# Shaping an antibody against an archaeal H15 domain

The target is an H15 domain-containing protein from Candidatus Nitrosopelagicus sp., possibly just one domain of it. The site is largely helical and rich in lysine and arginine, with aromatic side chains among the charges.

Target sequence: MVFKKPKIPTKDVMKYIEKKKTVTYLQLVSKFCSNERDTELRNFVAHNLRQKIYLQINRGTLKRVSKGKYKFNHN

Starting antibody Fv: VH: EVQLQQSGAELVRPGSSVKISCKGSGYDFTSYEMNWVKQRPGQGLEWIGQIFPGGGEINYNGKFKGKATLTADKSSSTAYMQLSSLTSEDSAVYFCASVDPESRPLLDFWGQGTSVTVSS VL: DIVLTQSPASLTVSLGQRATISCRASESLDDDGDDLLHWYQQKPGQPPKLLIYRASNLQSGIPARFSGSGSRTDFTLTINPVEADDVATYYCQQSYSLPYTFGGGTKLEIK

The two are predicted to dock like this:
């Protein structure tokens, strides 16, 4: 039996970043991935988080401001 | 310009280990996963795993757990894959591949490939 | 693991004709309105080259005669018109879930 691994809702990630204005990757990992005790599952959830970040930068709703640091982009 | 430069071809004996390198340039190595892909002669493509140098997270395809070990050296912008307990089934071309910042999430930039031949 | 089934396994067309390659996923690849399915071209002795990302977006530097369509589980790569330079093997790849998986490939030949 194969269990479907959890995915982070994009809206939850974006709402958090909007509230904080600027976040680091480590802050996002702490907020969205730290609940997973299993390292393999945590690494999987961290991958999902990175996919959301990359996609939102491509869509223009996030901006990379420096290594591992992101800003909510209103324009 | 993004470039991924892989180490040279390897001719090795069964039971030994080999370590392949992939040096990234032209982008922020720590901001994107480095992925590894296997292609046996005349065969399709198989994803081995990924490492995220910025956070240290590693994900493996279950088929390659115990076979492949992924590491990265941020100071040299180089990713490594070690293959252990080599058999003829490990004879293949191995690619490293990274994400295009504009086209995410996907594998857009590829190394030239490293041929590994396991021969008795 | 998400299975990607490509068809046909090989395809022979005349220069100037349309080539159509299908990729079917064992589950939906939709992620918040984006289908995380990508198309690659590979020629012998070369790494794969990205053609189409997220089902329908043409990669920079790729000729407009390549196009992608489809959604959720059913995807199509179209080459129209086919040129001699298009002789290659084509792969679909999903990035929706780990492990990433590839289709079995479609070899395109010119008659």
């Amino acid at each position: 039996m194969v269990f479907k691994k959890p995915k982070i809702p994009t809206k939850d990630v974006m709402k958090y970043i909007e509230k904080k204005k600027t976040v680091t990757y480590l802050q996002l990992v702490s907020k969205f991935c730290s609940n997973e005790r299993d390292t393999e599952l945590r690494n999987f959830v961290a991958h999902n988080l990175r996919q959301k970040i990359y996609l939102q930068i491509n869509r223009g709703t996030l901006k990379r401001v420096s290594k591992g640091k992101y800003k909510f982009n209103h324009n | 310009e993004v470039q991924l430069q892989q180490s040279g071809a390897e001719l090795v004996r069964p039971g030994s280990s080999v370590k392949i390198s992939c040096k990234g340039s032209g982008y922020d190595f720590t901001s994107y996963e480095m992925n590894w892909v296997k292609q046996r002669p005349g065969q399709g493509l198989e994803w081995i795993g990924q490492i995220f140098p910025g956070g240290g997270e590693i994900n493996y395809n279950g088929k390659f757990k115990g076979k492949a070990t992924l590491t990265a050296d941020k100071s040299s912008s180089t990713a490594y894959m070690q293959l252990s307990s080599l058999t003829s089934e490990d004879s293949a071309v191995y690619f490293c591949a990274s994400v295009d910042p504009e086209s995410r999430p996907l594998l857009d930039f590829w190394g030239q490939g490293t041929s590994v031949t396991v021969s008795s | 693991d998400i299975v990607l089934t490509q068809s046909p396994a090989s395809l022979t067309v005349s220069l100037g004709q349309r080539a159509t390659i299908s990729c079917r996923a064992s589950e939906s690849l939709d992620d918040d309105g984006d289908d995380l399915l990508h198309w690659y071209q590979q020629k012998p002795g070369q790494p794969p080259k990205l053609l189409i990302y997220r089902a329908s977006n043409l990669q920079s530097g790729i000729p407009a005669r390549f196009s992608g369509s489809g959604s959720r589980t059913d995807f199509t790569l179209t080459i129209n018109p086919v040129e001699a330079d298009d002789v290659a093997t084509y792969y679909c790849q999903q990035s929706y879930s780990l492990p990433y998986t590839f289709g079995g490939g479609t070899k395109l030949e010119i008659k």

Residues are numbered sequentially along each chain, not by an antibody scheme. Antibody residues are marked VH or VL, and unmarked ones belong to the target. All structures and binding effects here are computed predictions, not measurements. Each step is compared with the working design, the best one so far.

## 1. What does VH Y32R + R104A do?

VH Y32 rests against Y54, while VH R104 only grazes I57 and N58. The pair is predicted to be neutral and is set aside. The new arginine still lies against Y54 and the alanine meets N58, while small hydrogen-bond gains and losses elsewhere may cancel.

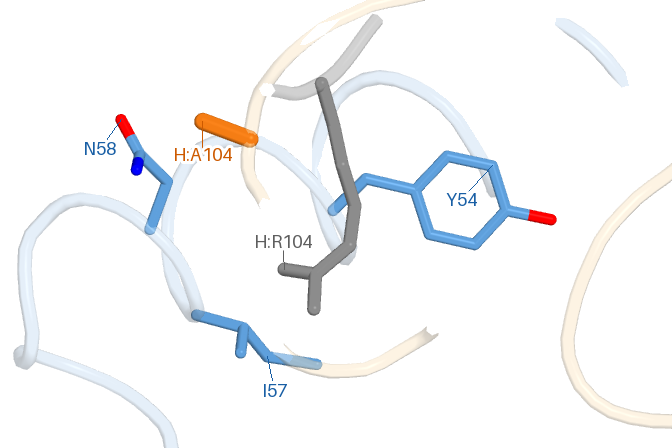
VH R104A near Y54, I57 and N58, with the old side chain gray, the new one orange and target residues blue. Each close-up shows one of several predicted models, with close polar atoms joined by dashes; some don't hold up in repeat predictions, and the text doesn't count them.

## 2. How does VL L98A fare?

VL L98 sits against F44 and H47. With alanine, the antibody is predicted to bind much more weakly, so leucine stays. Alanine touches F44 but not H47, suggesting that a methyl group is too small to cover this aromatic patch.

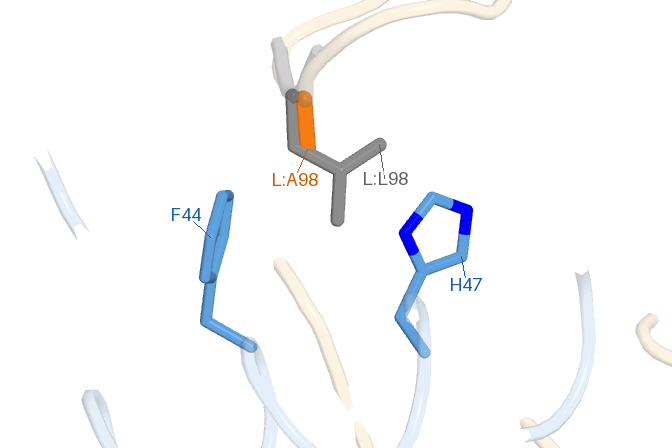
VL L98A beside F44 and H47.

## 3. What about the charge reversal VH R104E?

VH R104 lies at the fringe of the site, brushing I57 and N58. Predicted binding is essentially unchanged, and arginine stays. Glutamate hydrogen-bonds to N58, but such a bond may be worth little where water can compete for it.

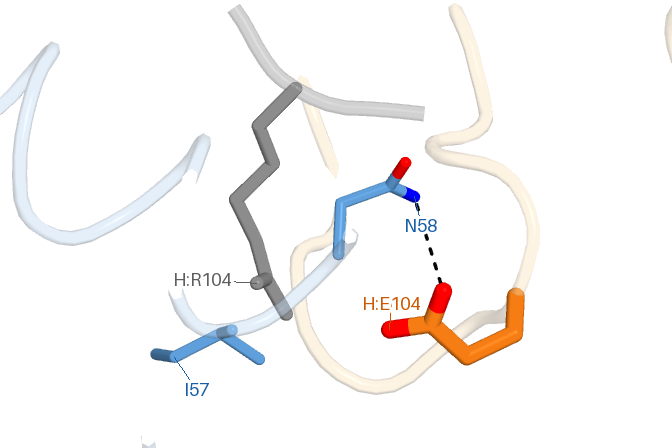
VH R104E near I57 and N58, with the old antibody overlaid on the new pose.

## 4. What comes of VH S31Y + Y32F + VL P99E?

VH S31 hydrogen-bonds to R64 and, through its backbone, to Y54. VH Y32 leans on Y54, and VL P99 has no lasting contact. The combination is predicted to be deleterious and is dropped.

The new tyrosine lies against K67 and G68, the phenylalanine meets R64, and the glutamate finds no steady partner. Losing the serine's bonds and the VH D28 salt bridge to K67 may explain the cost, though no single change can be blamed.

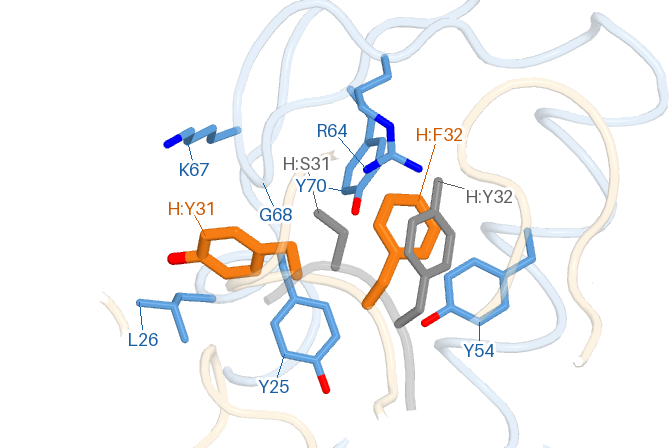
VH S31Y + Y32F with Y54, R64, K67 and G68.

## 5. Does VH N59S make a difference?

VH N59 packs against N43 and hydrogen-bonds to the backbone of N43 and F44. Shortening it is predicted to be neutral, and the working design stands. Serine hardly reaches N43, so those bonds seem dispensable, or are offset by new ones from VL D31 and D32.

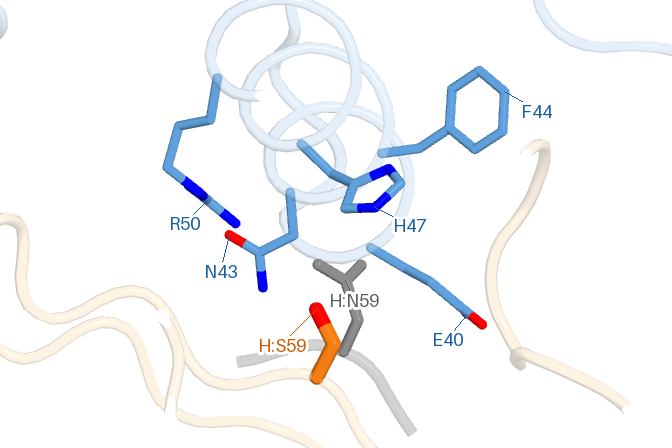
VH N59S near N43 and F44.

## 6. What happens with VH E33Q + VL S95L + Y96D?

VH E33 forms a salt bridge with R50 and a hydrogen bond with Y54. The VL S95 backbone bonds to Q51, and VL Y96 rests on K7. This variant is predicted to bind far more weakly and is discarded. No reliable bound arrangement emerges. Removing the charge opposite R50 is a plausible cause, but the VL changes could contribute too.

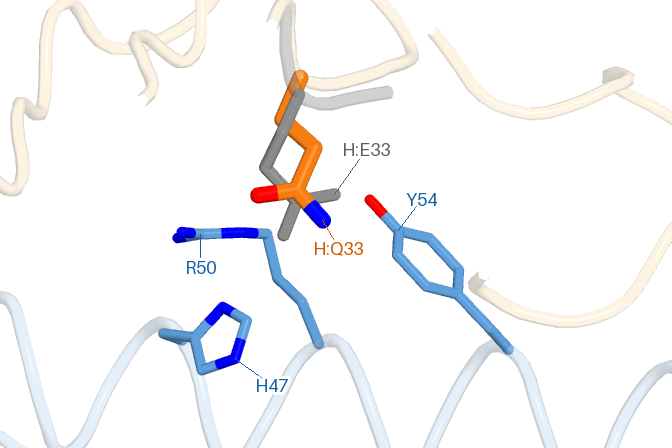
VH E33Q with H47, R50 and Y54, overlaid on the earlier pose.

## 7. Where does VH S31Y + V99F + VL S95I lead?

VH S31 bonds to Y54 and R64, VH V99 has no regular partner, and VL S95 holds Q51 through its backbone. The result is predicted to bind more tightly and becomes the working design.

The tyrosine spreads over Y25, K67 and G68 while keeping the backbone bond to Y54. The phenylalanine reaches Y54, and the isoleucine preserves the Q51 bond. Extra buried surface probably helps, but VH S31Y also appeared in step 4, so the credit belongs to the set.

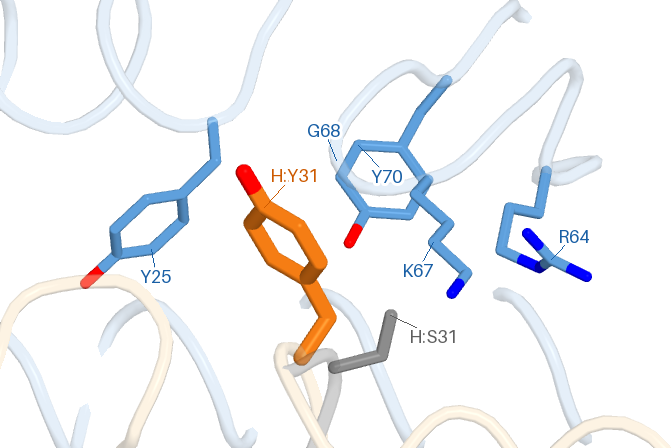
VH S31Y among Y25, R64, K67 and G68.

## 8. What is the effect of VH D28L + Y31I?

VH D28 now pairs with R64 and touches K67, while VH Y31 contacts Y25, Y54, K67 and G68. The changes are predicted to be strongly deleterious and are not kept. The complex cannot be modelled with confidence. Purely aliphatic side chains probably suit this basic corner poorly, offering neither charge nor polar groups.

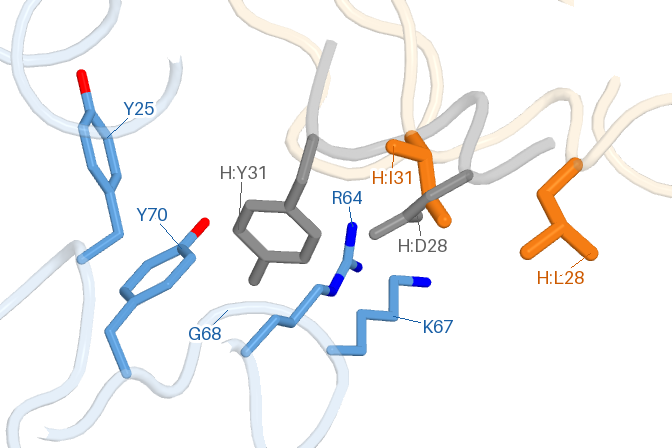
VH D28L + Y31I near Y25, R64, K67 and G68.

## 9. How about VL L98D + Y100F?

Both VL L98 and VL Y100 press on H47. The leucine also touches F44, and the tyrosine adds a hydrogen bond to H47. The antibody is predicted to bind much more weakly, so both originals remain.

Aspartate touches F44 and gains a backbone bond to K5 but leaves H47. Phenylalanine keeps the packing without the hydrogen bond. Both changes loosen the hold on H47, a likely source of the loss.

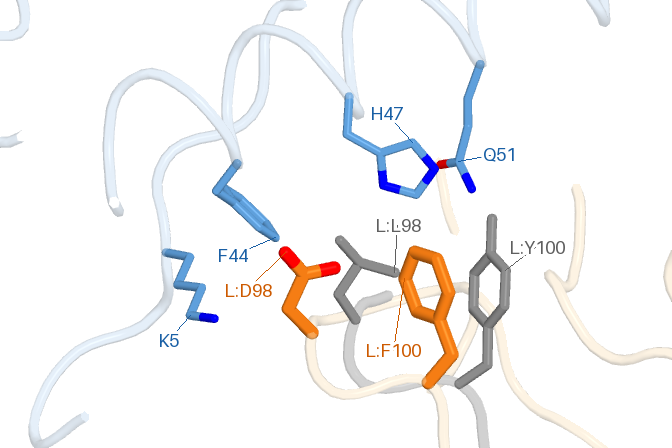
VL L98D + Y100F with K5, F44 and H47.

## 10. What does one more carbon do in VH D28E?

VH D28 makes a salt bridge with R64 and lies against K67. Lengthening it is predicted to be beneficial, and the change is carried forward. Glutamate pairs with K67 instead, and VH Y31 settles against R64. The longer reach may fit these basic residues better, although other contacts shift too: VH Q50 regains a bond to R50, and VH F99 leaves Y54.

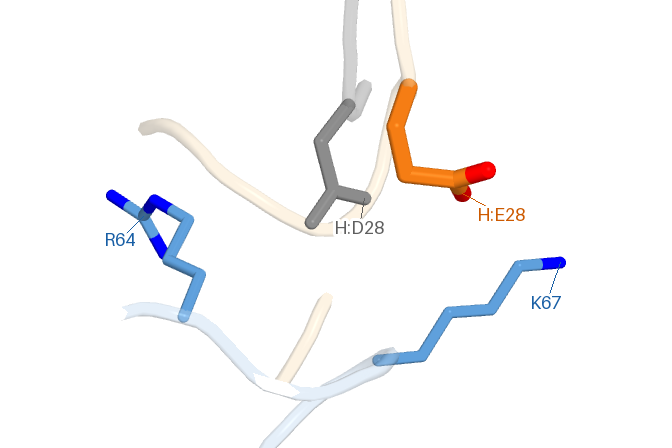
VH D28E with R64 and K67.

## 11. How does the interface respond to VH F52K?

VH F52 packs against Y25 and R50. The lysine variant is predicted to bind far more weakly and is rejected. It yields no dependable pose. Lysine removes a flat surface and would put positive charge beside R50, and either could be costly.

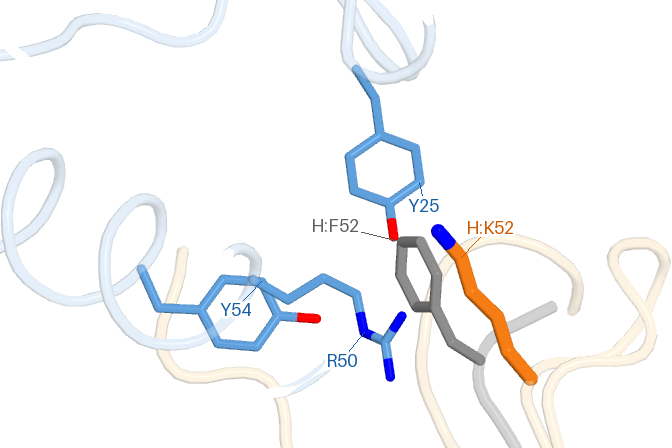
VH F52K near Y25, R50 and Y54.

## 12. What follows from VL R54G + L98P?

VL R54 hydrogen-bonds to N58, and VL L98 spans F44 and H47. Together the changes are predicted to be highly deleterious, leaving the working design as it was. Glycine makes no steady contact, and proline touches only F44. Losing H47 echoes step 2, though the missing N58 bond may also count.

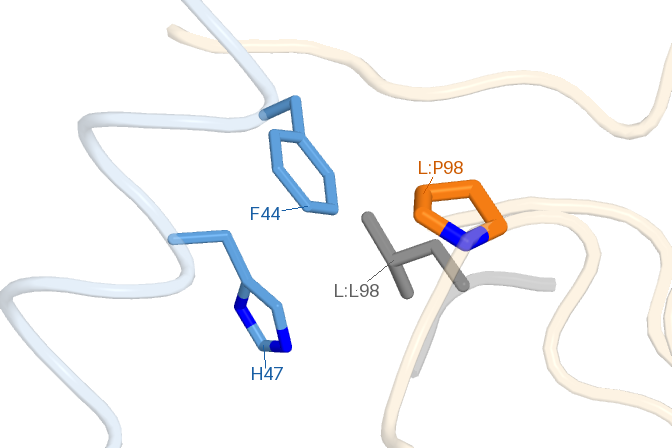
VL L98P beside F44 and H47.

## 13. And VH F52L + VL Y96F?

VH F52 lies on Y25 and R50, while VL Y96 packs against K7 and bonds to it through the backbone. This version is predicted to bind much more weakly and is abandoned. Its placement on the target is uncertain. Since VL Y96F removes only a hydroxyl, the lost VH ring is the likelier cause, but this step cannot separate them.

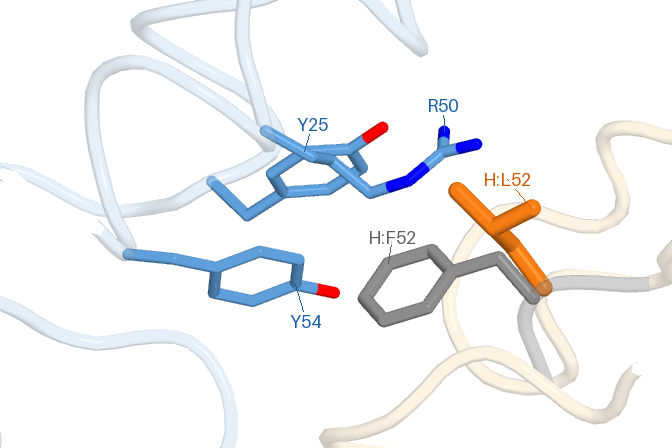
VH F52L with Y25, R50 and Y54, overlaid on the earlier pose.

## 14. What does VH Y31D + VL L98V bring?

VH Y31 rests on R64 and K67, with its backbone bonded to Y54. VL L98 covers F44 and H47. The new design is predicted to bind more tightly and takes over as the working design.

Aspartate keeps the tyrosine's contacts, adding a salt bridge to R64 and a hydrogen bond to the G68 backbone. VH Y32 also gains a bond to R64. Valine, unlike the earlier replacements, still touches both F44 and H47. Charge pairing plausibly drives the gain, though neither change is tested alone.

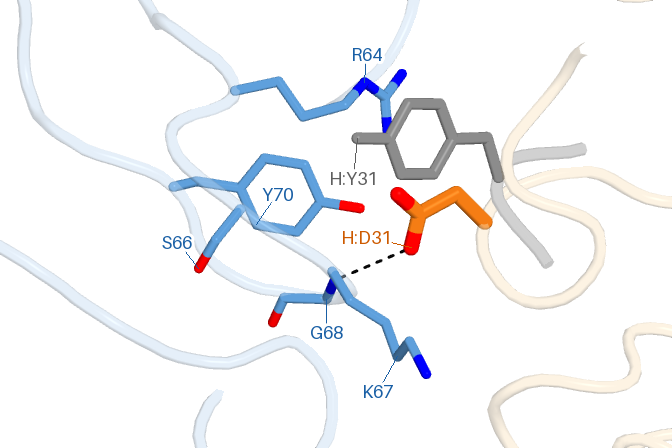
VH Y31D among R64, S66, K67 and G68.

## 15. How does VH P101I + E102S play out?

VH P101 sits on Y54 and L55, and VH E102 touches I57 and pairs with R64. The exchange is predicted to be neutral and is not adopted. Isoleucine covers the same residues as proline. Serine hydrogen-bonds to R64 and makes a backbone bond with N58, perhaps compensating for the salt bridge.

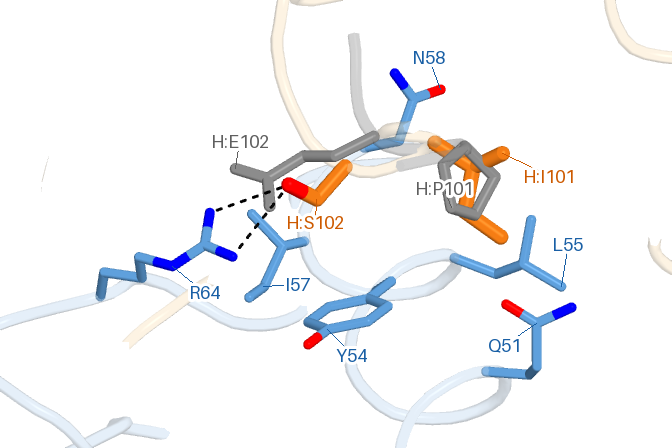
VH P101I + E102S with Y54, L55, I57, N58 and R64.

## 16. What results from VH D31W + E33D + VL Y100N?

VH D31 engages Y54, R64, K67 and G68, VH E33 pairs with R50, and VL Y100 holds H47. The trio is predicted to be severely deleterious, and none of it is retained.

The shorter acid still reaches R50. Tryptophan, however, gives up the R64 salt bridge and G68 bond, VH E28 loses K67, and asparagine scarcely meets H47. The damage probably comes from the basic corner, the H47 patch or both.

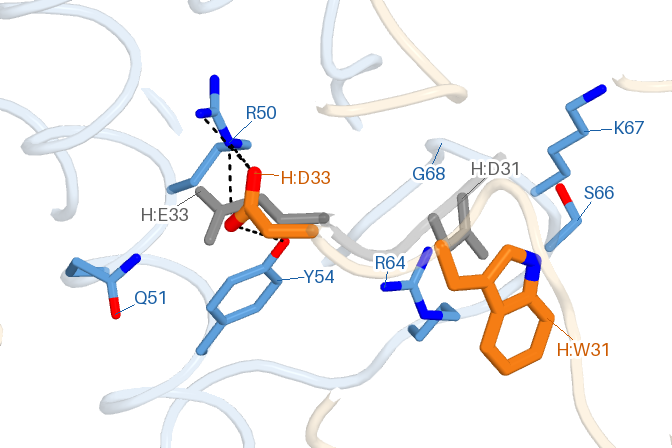
VH D31W + E33D near R50, Y54, R64 and K67.

## 17. What is the outcome of VH E57Q + VL I95S?

VH E57 pairs with R50, hydrogen-bonds to Y25 and packs against Y25, N43 and A46. The VL I95 backbone bonds to Q51. The variant is predicted to bind far more weakly, so neither change stays.

Glutamine keeps the Y25 bond but cannot form the salt bridge, while serine keeps the Q51 bond. The lost charge is the natural suspect, although restoring serine also undoes part of step 7.

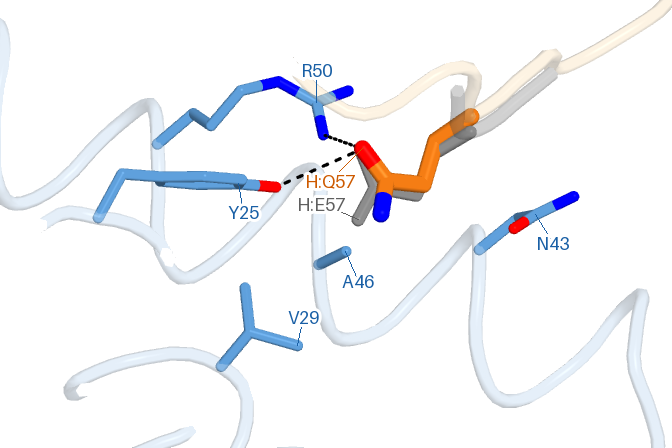
VH E57Q with Y25, N43, A46 and R50.

## 18. What happens with VH F52W + I58P?

VH F52 contacts Y25 and R50, and the VH I58 backbone hydrogen-bonds to N43. The pair is predicted to be strongly deleterious and is left out. No trustworthy complex is obtained. Tryptophan may be too bulky here, or proline, which lacks a backbone NH, may distort the loop.

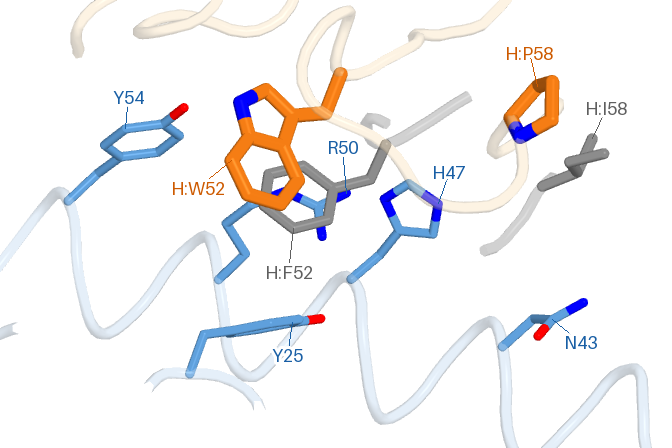
VH F52W + I58P near Y25, N43 and R50.

## What does this target want from a binder?

The best design comes from step 14, carrying VH D28E + S31D + V99F and VL S95I + L98V. It is predicted to bind much more tightly than the start, with a confidently modelled interface.

Final sequence: VH: EVQLQQSGAELVRPGSSVKISCKGSGYEFTDYEMNWVKQRPGQGLEWIGQIFPGGGEINYNGKFKGKATLTADKSSSTAYMQLSSLTSEDSAVYFCASFDPESRPLLDFWGQGTSVTVSS VL: DIVLTQSPASLTVSLGQRATISCRASESLDDDGDDLLHWYQQKPGQPPKLLIYRASNLQSGIPARFSGSGSRTDFTLTINPVEADDVATYYCQQIYSVPYTFGGGTKLEIK

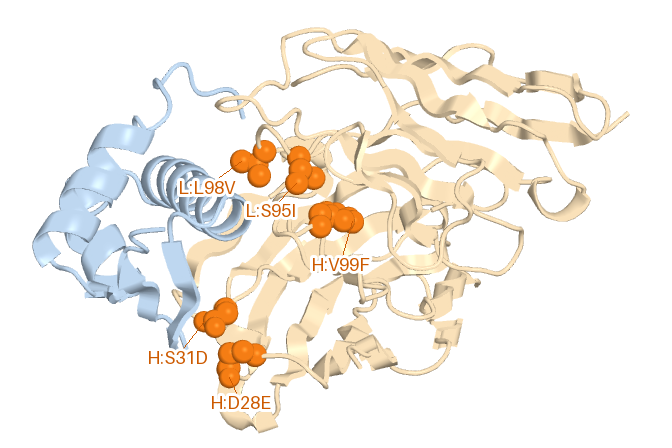
The final complex, with the target pale blue, the antibody pale orange and side chains that differ from the start as orange spheres.

The predictions favor acids facing the target's basic residues: VH E28 at K67, VH D31 at R64, and VH E33 and E57 at R50. VL D31, D32 and D34 follow the same pattern around K7, K52 and R59, though they were never varied.

Between the charges, the predictions favor well-fitted packing. That means phenylalanine at VH 52 against Y25 and R50, leucine or valine at VL 98 spanning F44 and H47, and tyrosine at VL 100 to pack against and hydrogen-bond to H47. VH 59, 101, 102 and 104 appear more forgiving.

The predictions argue against neutralizing the acids around R50, replacing VH F52, making VH 28 and 31 both aliphatic, or giving up contact with H47. The evidence is firmest for VH D28E, F52K and VL L98A, each tested alone, while most other lessons are inferred from combined changes.